How do you get a grip on a helical surface where greasy side chains lie right beside charged ones? That is the problem posed by our target, the chordopoxvirus fusion protein. A binder has to cover the nonpolar patches while leaving nearby charges with water or a partner.

Here is the target: MEASAARKIAEVIGVVYEELKNTVTKTEFNELKEVIRELAEAQKRTEQRVEELAEAQRRTEERLTRLEAVVEELAEAQRRTEVEVRELAMAIKDTRIMVGGLSDAVGYGLEDRAIKSLPTLLRSRYEIEVDSPLVRKFVKYNGRHDEINIYGTGRKGKKILHIIGEAKARLAKKHIDDFLKLVDRLENKGIITRDRFLLVVTYSVEPEVEEYARDKGLQVIWSFEI

And here is our starting minibinder, with 85 residues and three helices: SELRRRFEEQRRILEEGAERWKRLGAESGDKERVPREGEAIMEESLAEAFGEAPSPVEVASVIVNAVIIFIMAFFTIFEAWERRQ

Computed backbone of the complex, before any changes:
């Protein structure tokens, strides 16, 4: 490349030489000199612009290097965040398991107290004589199981009643609905009759939910009443 | 600044060659030898300047500068020869 370029440059100069040798006027010679001077000035301006472009490129490369460093820092921060989120998710899972165990223990405790204490309350407040101790009862039919948390039989006067109940630490509308569905299943399968007394024992219920239960024929009994 | 230094070195090489040629043309009126030696000087100067030009942009700059510098040197030689007549 350089050897070919050098030969071409020598050819250009040779052409200039031959033109001058072929007798130009003083005016023509001065015009040629002025064109070359103008070309020299233009070349200097071109070099300055190339220098400016090179400097701009260097600044851009520096900015890209800094951007790459920032992107790496962001990627590391994101990785730390993902680890922390995973650790939080694990802690939440463990807390849910612990709360579930505590909720079960509280519910079983309330049921046990209700099973022991309800016969006295049923007699004194509802005039129902319980025939035998209240129990938890499993019922099996058509390949499924239902659990009656509080079950027994009793009498109000000459009328024989099924006593069906449940204990909930916090009574919600959903619990009432689920309980009534259970009662409906038991009745439809002939396990109980329409002669029944339905109750729920609870630590906590909203007034609206208590009213809903009463409207459905479900007796709500506060834990402190037993 | 490093590019400026390289441009300056490239030009310096070409200018030194052009000065050598102008001295030859001032000392001699030989219309066959002076152009022949000028061509050799140009080739030598270009080879050295290309060695200082690692990028295509700098190679192009060397070529353009060489044309300008050596044509200006030729004008100086031609004027000296015209004054002898």
């Amino acid at each position: 490349m350089e050897a070919s370029a050098a030969r071409k440059i020598a050819e250009v100069i040779g052409v200039v030489y031959e033109e001058l040798k072929n007798t130009v006027t003083k005016t023509e010679f001065n015009e040629l000199k002025e064109v070359i001077r103008e070309l020299a000035e233009a070349q200097k301006r071109t070099e300055q612009r190339v220098e400016e472009l090179a400097e701009a490129q260097r600044r851009t490369e520096e900015r890209l290097t800094r951007l790459e460093a920032v992107v790496e820092e962001l990627a590391e921060a994101q990785r730390r965040t993902e680890v922390e989120v995973r650790e939080l998710a694990m802690a939440i899972k463990d807390t849910r398991i612990m709360v579930g165990g505590l909720s079960d223990a509280v519910g079983y405790g309330l049921e046990d107290r209700a099973i022991k204490s309800l016969p006295t309350l049923l007699r004194s407040r509802y005039e129902i004589e319980v025939d035998s101790p209240l129990v938890r009862k499993f019922v099996k039919y058509n390949g499924r199981h239902d659990e009656i948390n509080i079950y027994g039989t009793g009498r109000k006067g000459k009328k024989i009643l099924h006593i069906i109940g449940e204990a909930k630490a916090r009574l919600a509308k959903k619990h009432i609905d689920d309980f009534l569905k259970l009662v409906d299943r038991l009745e439809n399968k002939g396990i109980i009759t329409r002669d029944r007394f339905l109750l729920v024992v609870t630590y906590s219920v909203e007034p609206e939910v208590e009213e809903y239960a009463r409207d459905k024929g479900l007796q709500v009994i506060w834990s402190f009443e037993i | 600044s490093e590019l400026r230094r390289r441009f300056e070195e490239q030009r310096r090489i070409l200018e030194e060659g052009a000065e050598r040629w102008k001295r030859l043309g001032a000392e001699s009126g030989d219309k066959e030898r002076v152009p022949r030696e000028g061509e050799a000087i140009m080739e030598e100067s270009l080879a050295e300047a290309f060695g200082e030009a690692p990028s295509p942009v700098e190679v192009a700059s060397v070529i353009v500068n060489a044309v300008i510098i050596f044509i200006m040197a030729f004008f100086t030689i031609f004027e000296a020869w015209e004054r002898r007549q």

Nobody has measured binding here; every structure and effect comes from a computational prediction. In each round we compare a variant with the parent sequence, the best design so far.

## Round 1: Position 70

If F70→K is engineered into this binder, the target is predicted to find it a far looser partner. In the parent, F70 on helix 3 only grazes target I13, and with lysine the model cannot place the binder reliably. So light a contact hardly explains the loss. Perhaps a charge is costly in these nonpolar surroundings, or the ring supports the binder's own fold. We keep F70.

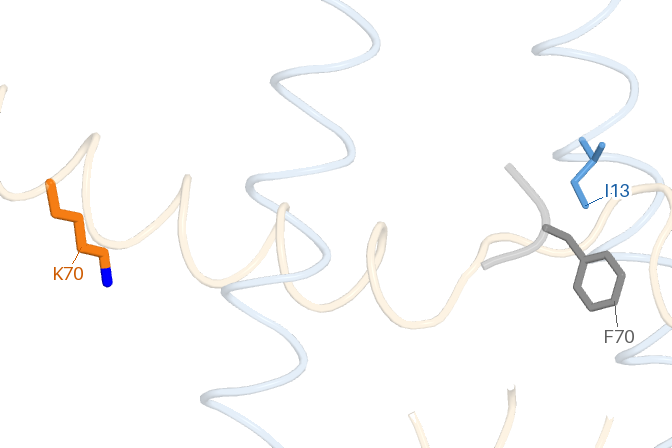
F70→K near target I13, overlaid on the parent's pose, with the old side chain gray, the new one orange and target residues blue. The close-ups each come from a single predicted structure, whose polar contacts are dashed; the discussion ignores those that don't recur across predictions.

## Round 2: Positions 64, 75 and 79

With the parent sequence as the baseline, V64→L, F75→R and E79→Q sharply lower predicted affinity. Look at what these helix 3 residues do in the parent. V64 rests against target Q43, F75 nestles among target L20, F29, L32, K33 and I36, and E79 forms a salt bridge with that K33. The variant has no dependable pose. Putting a charge in a greasy pocket while removing a neighbouring ion pair is a plausible cause, though we cannot separate the changes.

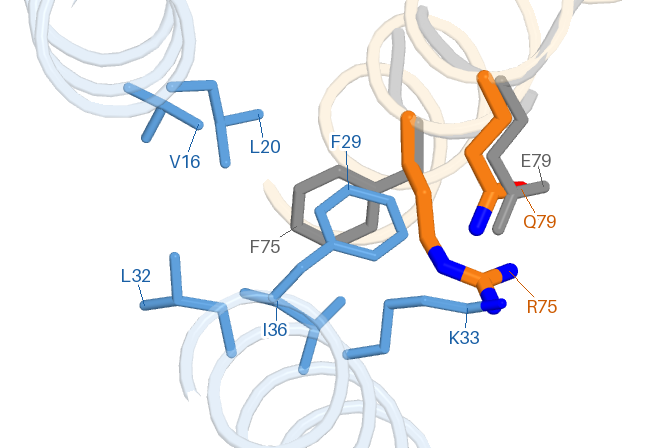
F75→R and E79→Q on the parent's pose, with target L20, F29, L32, K33 and I36.

## Round 3: Positions 42, 50 and 67

Upon M42→Q, F50→L and V67→P, the complex is expected to form much less readily. In the parent, M42 covers target A10 and I13, F50 meets target E2, and V67 brushes target I9. No convincing arrangement emerges for the variant. Proline lacks the backbone hydrogen that a helix relies on, so it may distort helix 3, while glutamine makes a nonpolar contact polar.

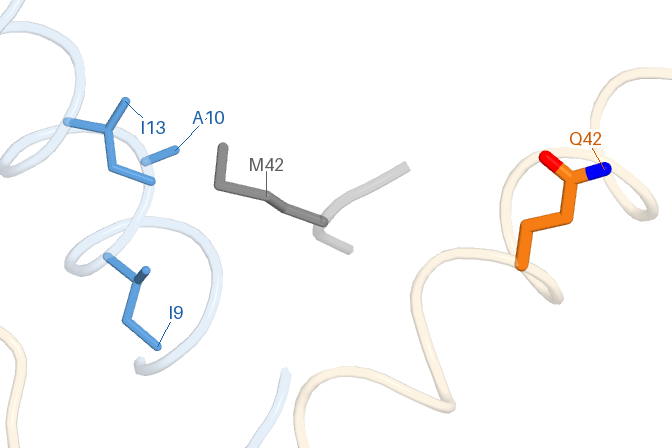
M42→Q on the parent's pose, beside target I9, A10 and I13.

## Round 4: Position 50

With F50→L installed alone, the design is predicted to prove a superior binder. Leucine lies against target E2, just as phenylalanine does, so the local contact doesn't explain the gain. Elsewhere, binder W21, M42 and E43 pick up target I13, I9 and A3 respectively, while binder L46 and I63 let go of I9. The smaller side chain may let helix 2 settle differently. This becomes the parent sequence.

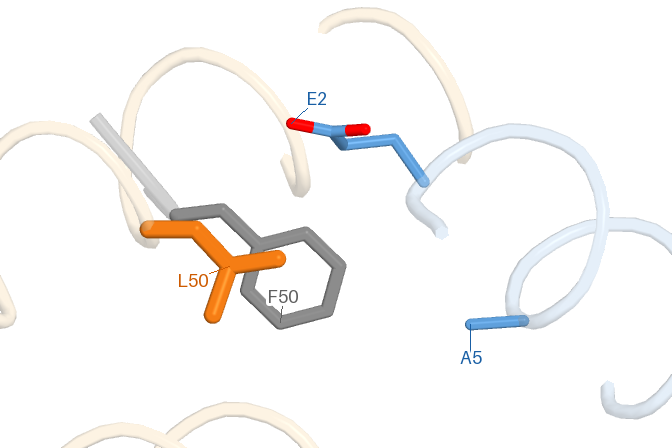
F50→L beside target E2 and A5.

## Round 5: Positions 42, 64 and 75

If we build in M42→E, V64→T and F75→L, the target is expected to find the binder a much looser partner. The parent's M42 lies across target I9, A10 and I13, V64 meets target Q43, and F75 occupies the pocket around target F29. The variant cannot be positioned with confidence. A glutamate facing a nonpolar patch is a reasonable suspect, but any of the three could contribute.

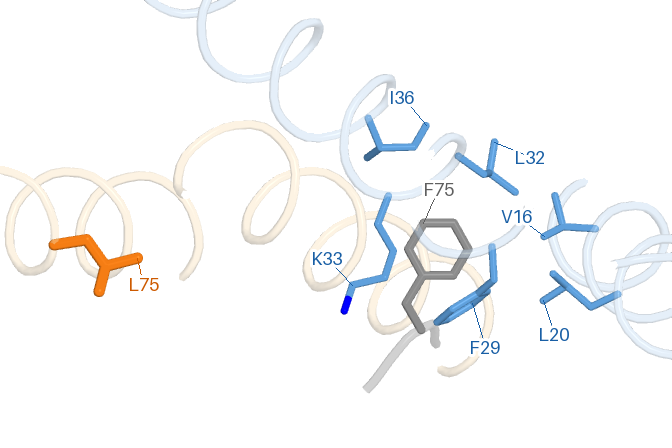
F75→L on the parent's pose, among target L20, F29, L32, K33 and I36.

## Round 6: Positions 7, 43 and 47

Against the parent sequence, F7→R, E43→F and A47→K greatly lower computed affinity. Beforehand, F7 on helix 1 leans on target E47 and V50, while binder E43 and A47 touch target A3 and E2. Afterwards we have no trustworthy pose to inspect. Arginine may cover the valine poorly, and the bulkier residues may crowd helix 2.

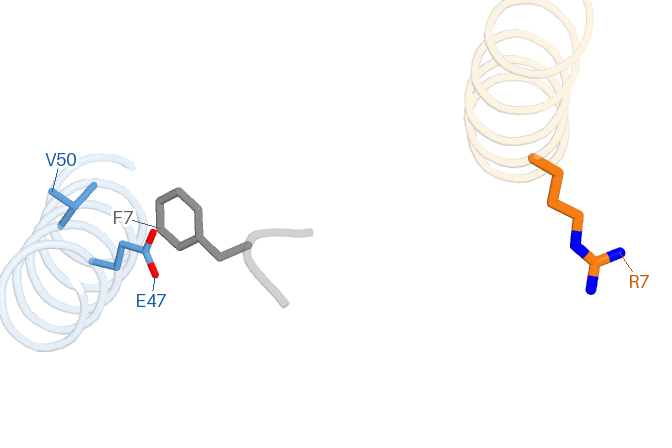
F7→R on the parent's pose, facing target E47 and V50.

## Round 7: Positions 21, 72 and 75

Upon W21→I, M72→Q and F75→L, the modelled complex forms more readily. Binder position 21 gives up target I13, while Q72 keeps methionine's contact with target I36. L75 holds target F29 and K33, reaches L20, and loses L32 and I36. Meanwhile binder K31 gains a backbone hydrogen bond to target Y17 and rests against target K21, although binder E32 nears the like charge of target E18.

The benefit may come from this repositioning of helix 2, but no single change can claim it. We carry all three forward. Notice that leucine is tolerated at 75 here, which points suspicion in round 5 toward its companions.

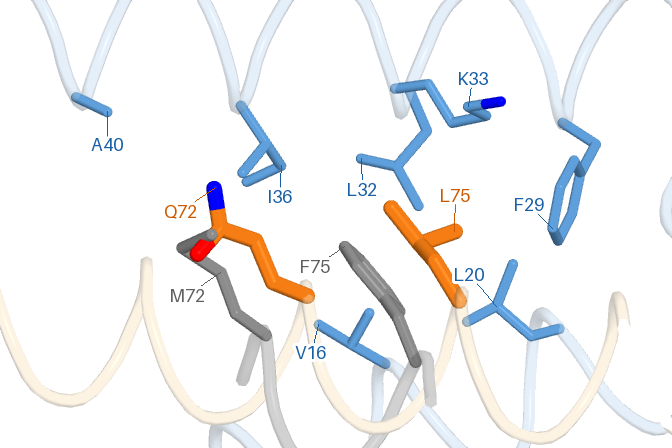
F75→L and M72→Q with target L20, F29, L32, K33, I36 and A40.

## Round 8: Positions 7, 43 and 57

With F7→L, E43→A and V57→L installed, we get a far inferior binder, by prediction. In the parent, F7 and V57 both press on target V50, and E43 lies along target A6 and R7. The variant finds no reliable placement. Both leucines keep their sites nonpolar, so shape may matter around V50, or the trimmed glutamate may be responsible.

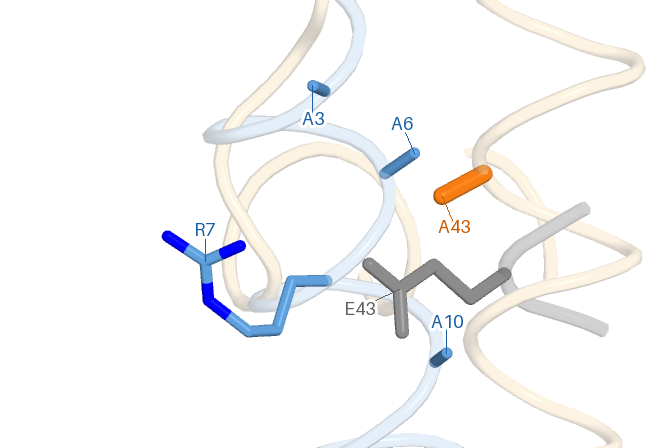
E43→A on the parent's pose, near target A3, A6, R7 and A10.

## Round 9: Positions 35, 50 and 75

If P35→G, L50→F and L75→F are engineered in, the target is predicted to find this binder a tighter partner. The restored F75 regains target L32 and I36, and its neighbour F74 picks up target L20. Binder position 50 moves from target E2 to A5 and A6. G35 only skims target Y17, where proline sits snugly, and binder M42 loses target A10. A fuller pocket and a more flexible backbone could both help. All three changes enter the parent sequence.

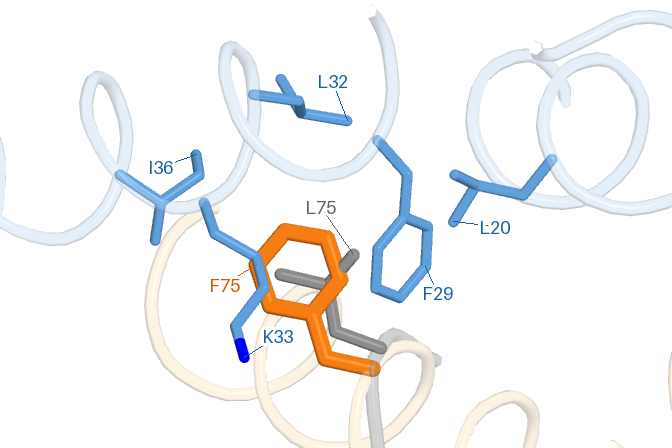
L75→F among target L20, F29, L32, K33 and I36.

## Round 10: Positions 51, 72 and 75

Relative to the parent sequence, G51→A, Q72→E and F75→I keep predicted affinity about at baseline. Position 51 makes no lasting target contact either way, and E72 still touches target I36. I75 loses target L20 and I36, but binder I71 gains target L32 and binder M42 recovers target A10. These shifts may offset one another. The parent stays.

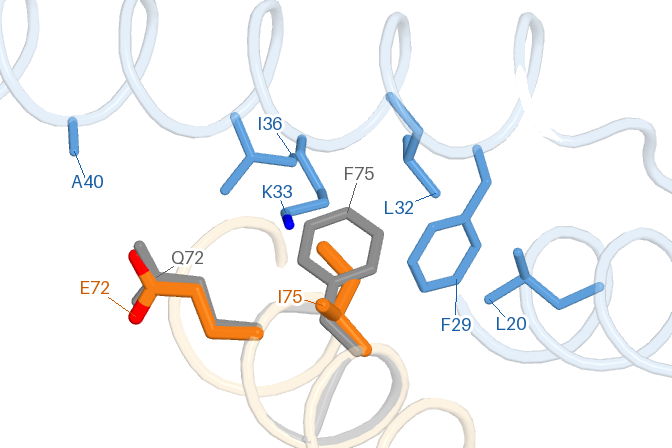
F75→I and Q72→E with target L20, F29, L32, K33, I36 and A40.

## Round 11: Position 50

Upon F50→L, the complex is computed to form about as readily as before. Leucine keeps target A6 and trades target A5 for E2. This is the very change that helps in round 4, so its value apparently depends on the rest of the binder. We stay with F50.

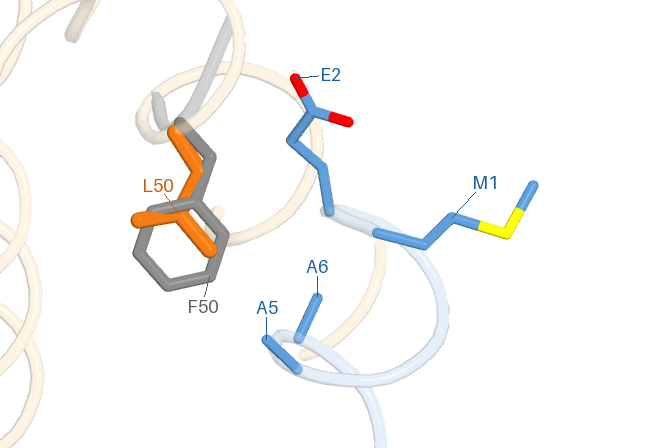
F50→L beside target M1, E2, A5 and A6.

## Round 12: Positions 3, 39 and 63

With L3→Y, E39→D and I63→A installed, the design is expected to prove a roughly equivalent binder. Y3 keeps target V50 and exchanges E51 for A54. The shorter D39 loosens its contact with target A10 but escapes the like charge of target E11. A63 scarcely reaches target I9, which binder F50 now covers. Small gains and losses may cancel, and the parent stands.

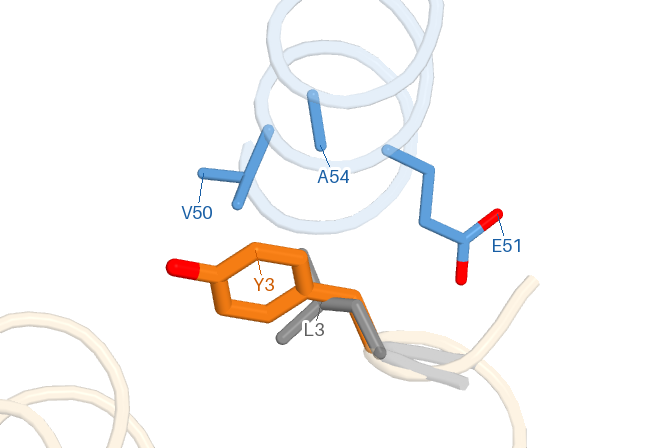
L3→Y near target V50, E51 and A54.

## Round 13: Position 71

If we introduce I71→T, the target is predicted to find an essentially unchanged partner. Isoleucine touches target V16 and I36, whereas threonine keeps only I36. Both branch close to the backbone, which may preserve enough of the shape, and the V16 contact seems dispensable. We retain I71.

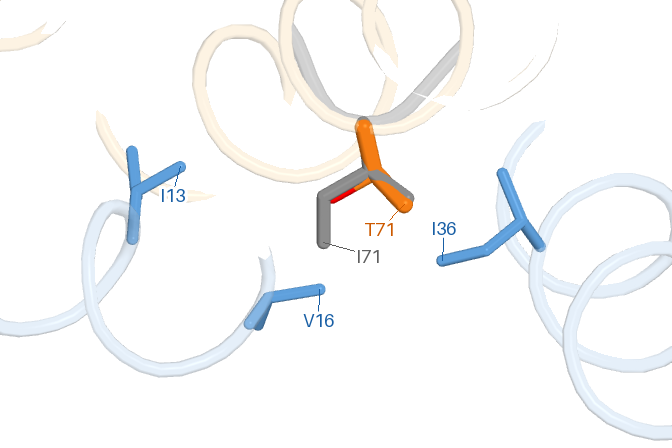
I71→T with target I13, V16 and I36.

## Round 14: Positions 4, 43 and 78

Taking the parent sequence as the baseline, R4→V, E43→W and F78→W lower modelled affinity. V4 still meets target E51. W43 gains a hydrogen bond to the backbone of target A3 but sacrifices the salt bridge with target R7. W78, though larger, keeps target L20 and F29 while losing Y17 and K21. The lost ion pair and a poorer ring fit are both plausible costs, and we adopt none of these changes.

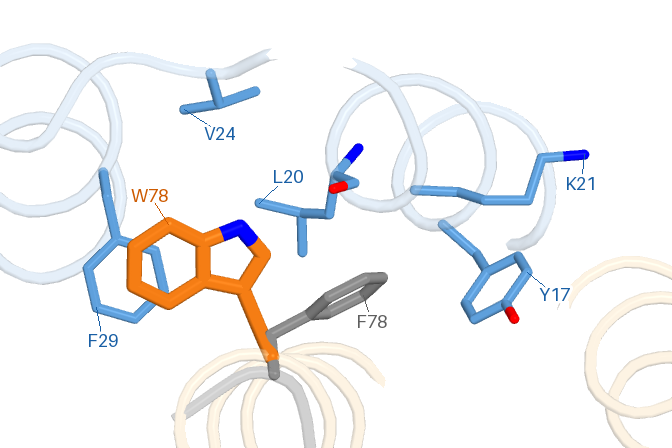
F78→W among target Y17, L20, K21, V24 and F29.

## Round 15: Positions 47, 57 and 68

Upon A47→M, V57→Y and I68→E, the predicted complex forms far less readily. M47 adds packing against target A3 and A6, and Y57 stays on target V50. But where I68 spans target L39, A40 and Q43, glutamate touches I36 and A40. Binder R11 also loses its salt bridge to target E47, and binder N65 and F74 lose packing on target Q43 and L20. A charge in the middle of the interface may unsettle it, though the larger residues could contribute.

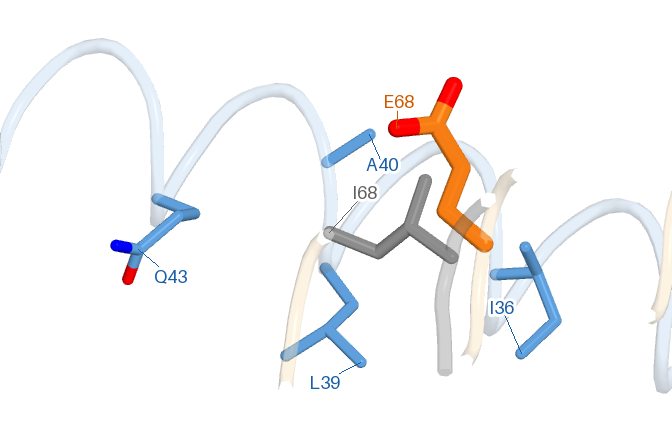
I68→E facing target I36, L39, A40 and Q43.

## What the target asks of a binder

The best design is the one from round 9. It differs from the start by W21→I, P35→G and M72→Q, and is predicted to bind far better.

Here is its sequence: SELRRRFEEQRRILEEGAERIKRLGAESGDKERVGREGEAIMEESLAEAFGEAPSPVEVASVIVNAVIIFIQAFFTIFEAWERRQ

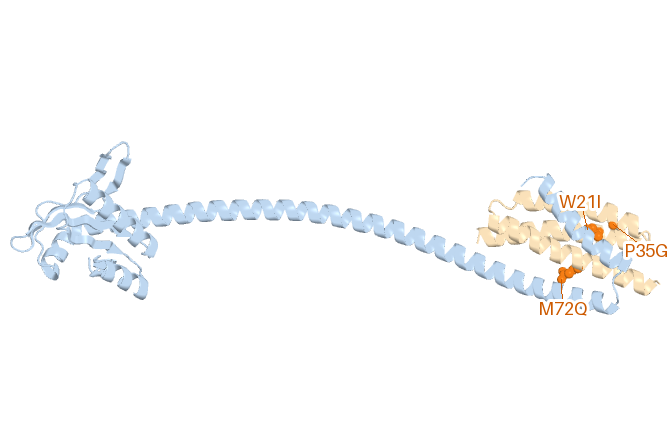
The whole final complex, with the target pale blue, the binder pale orange and side chains that differ from the start as orange spheres.

The predictions favor a largely nonpolar face on binder helix 3. F74, F75 and F78 gather around target L20, F70 covers target I13, and V64 and I68 lie over target L39 and Q43. Position 75 takes phenylalanine in the best design, though leucine and isoleucine are tolerated in some combinations. Binder M42 adds nonpolar cover at target I13, as F7 and V57 do at target V50.

Around that face, the favored design pairs its charges: binder R11 with target E47, E32 with target K21, E43 with target R7, and E79 with target K33. Binder S61 and N65 add hydrogen bonds to target E47. There is latitude at binder positions 3, 39, 63, 71 and 72, and the choice of leucine or phenylalanine at 50 depends on context.

The clearest thing to avoid is lysine at binder position 70. With less certainty, because the changes come in groups, the predictions also argue against charges at 7, 42, 68 and 75, proline within helix 3, and giving up the salt bridges.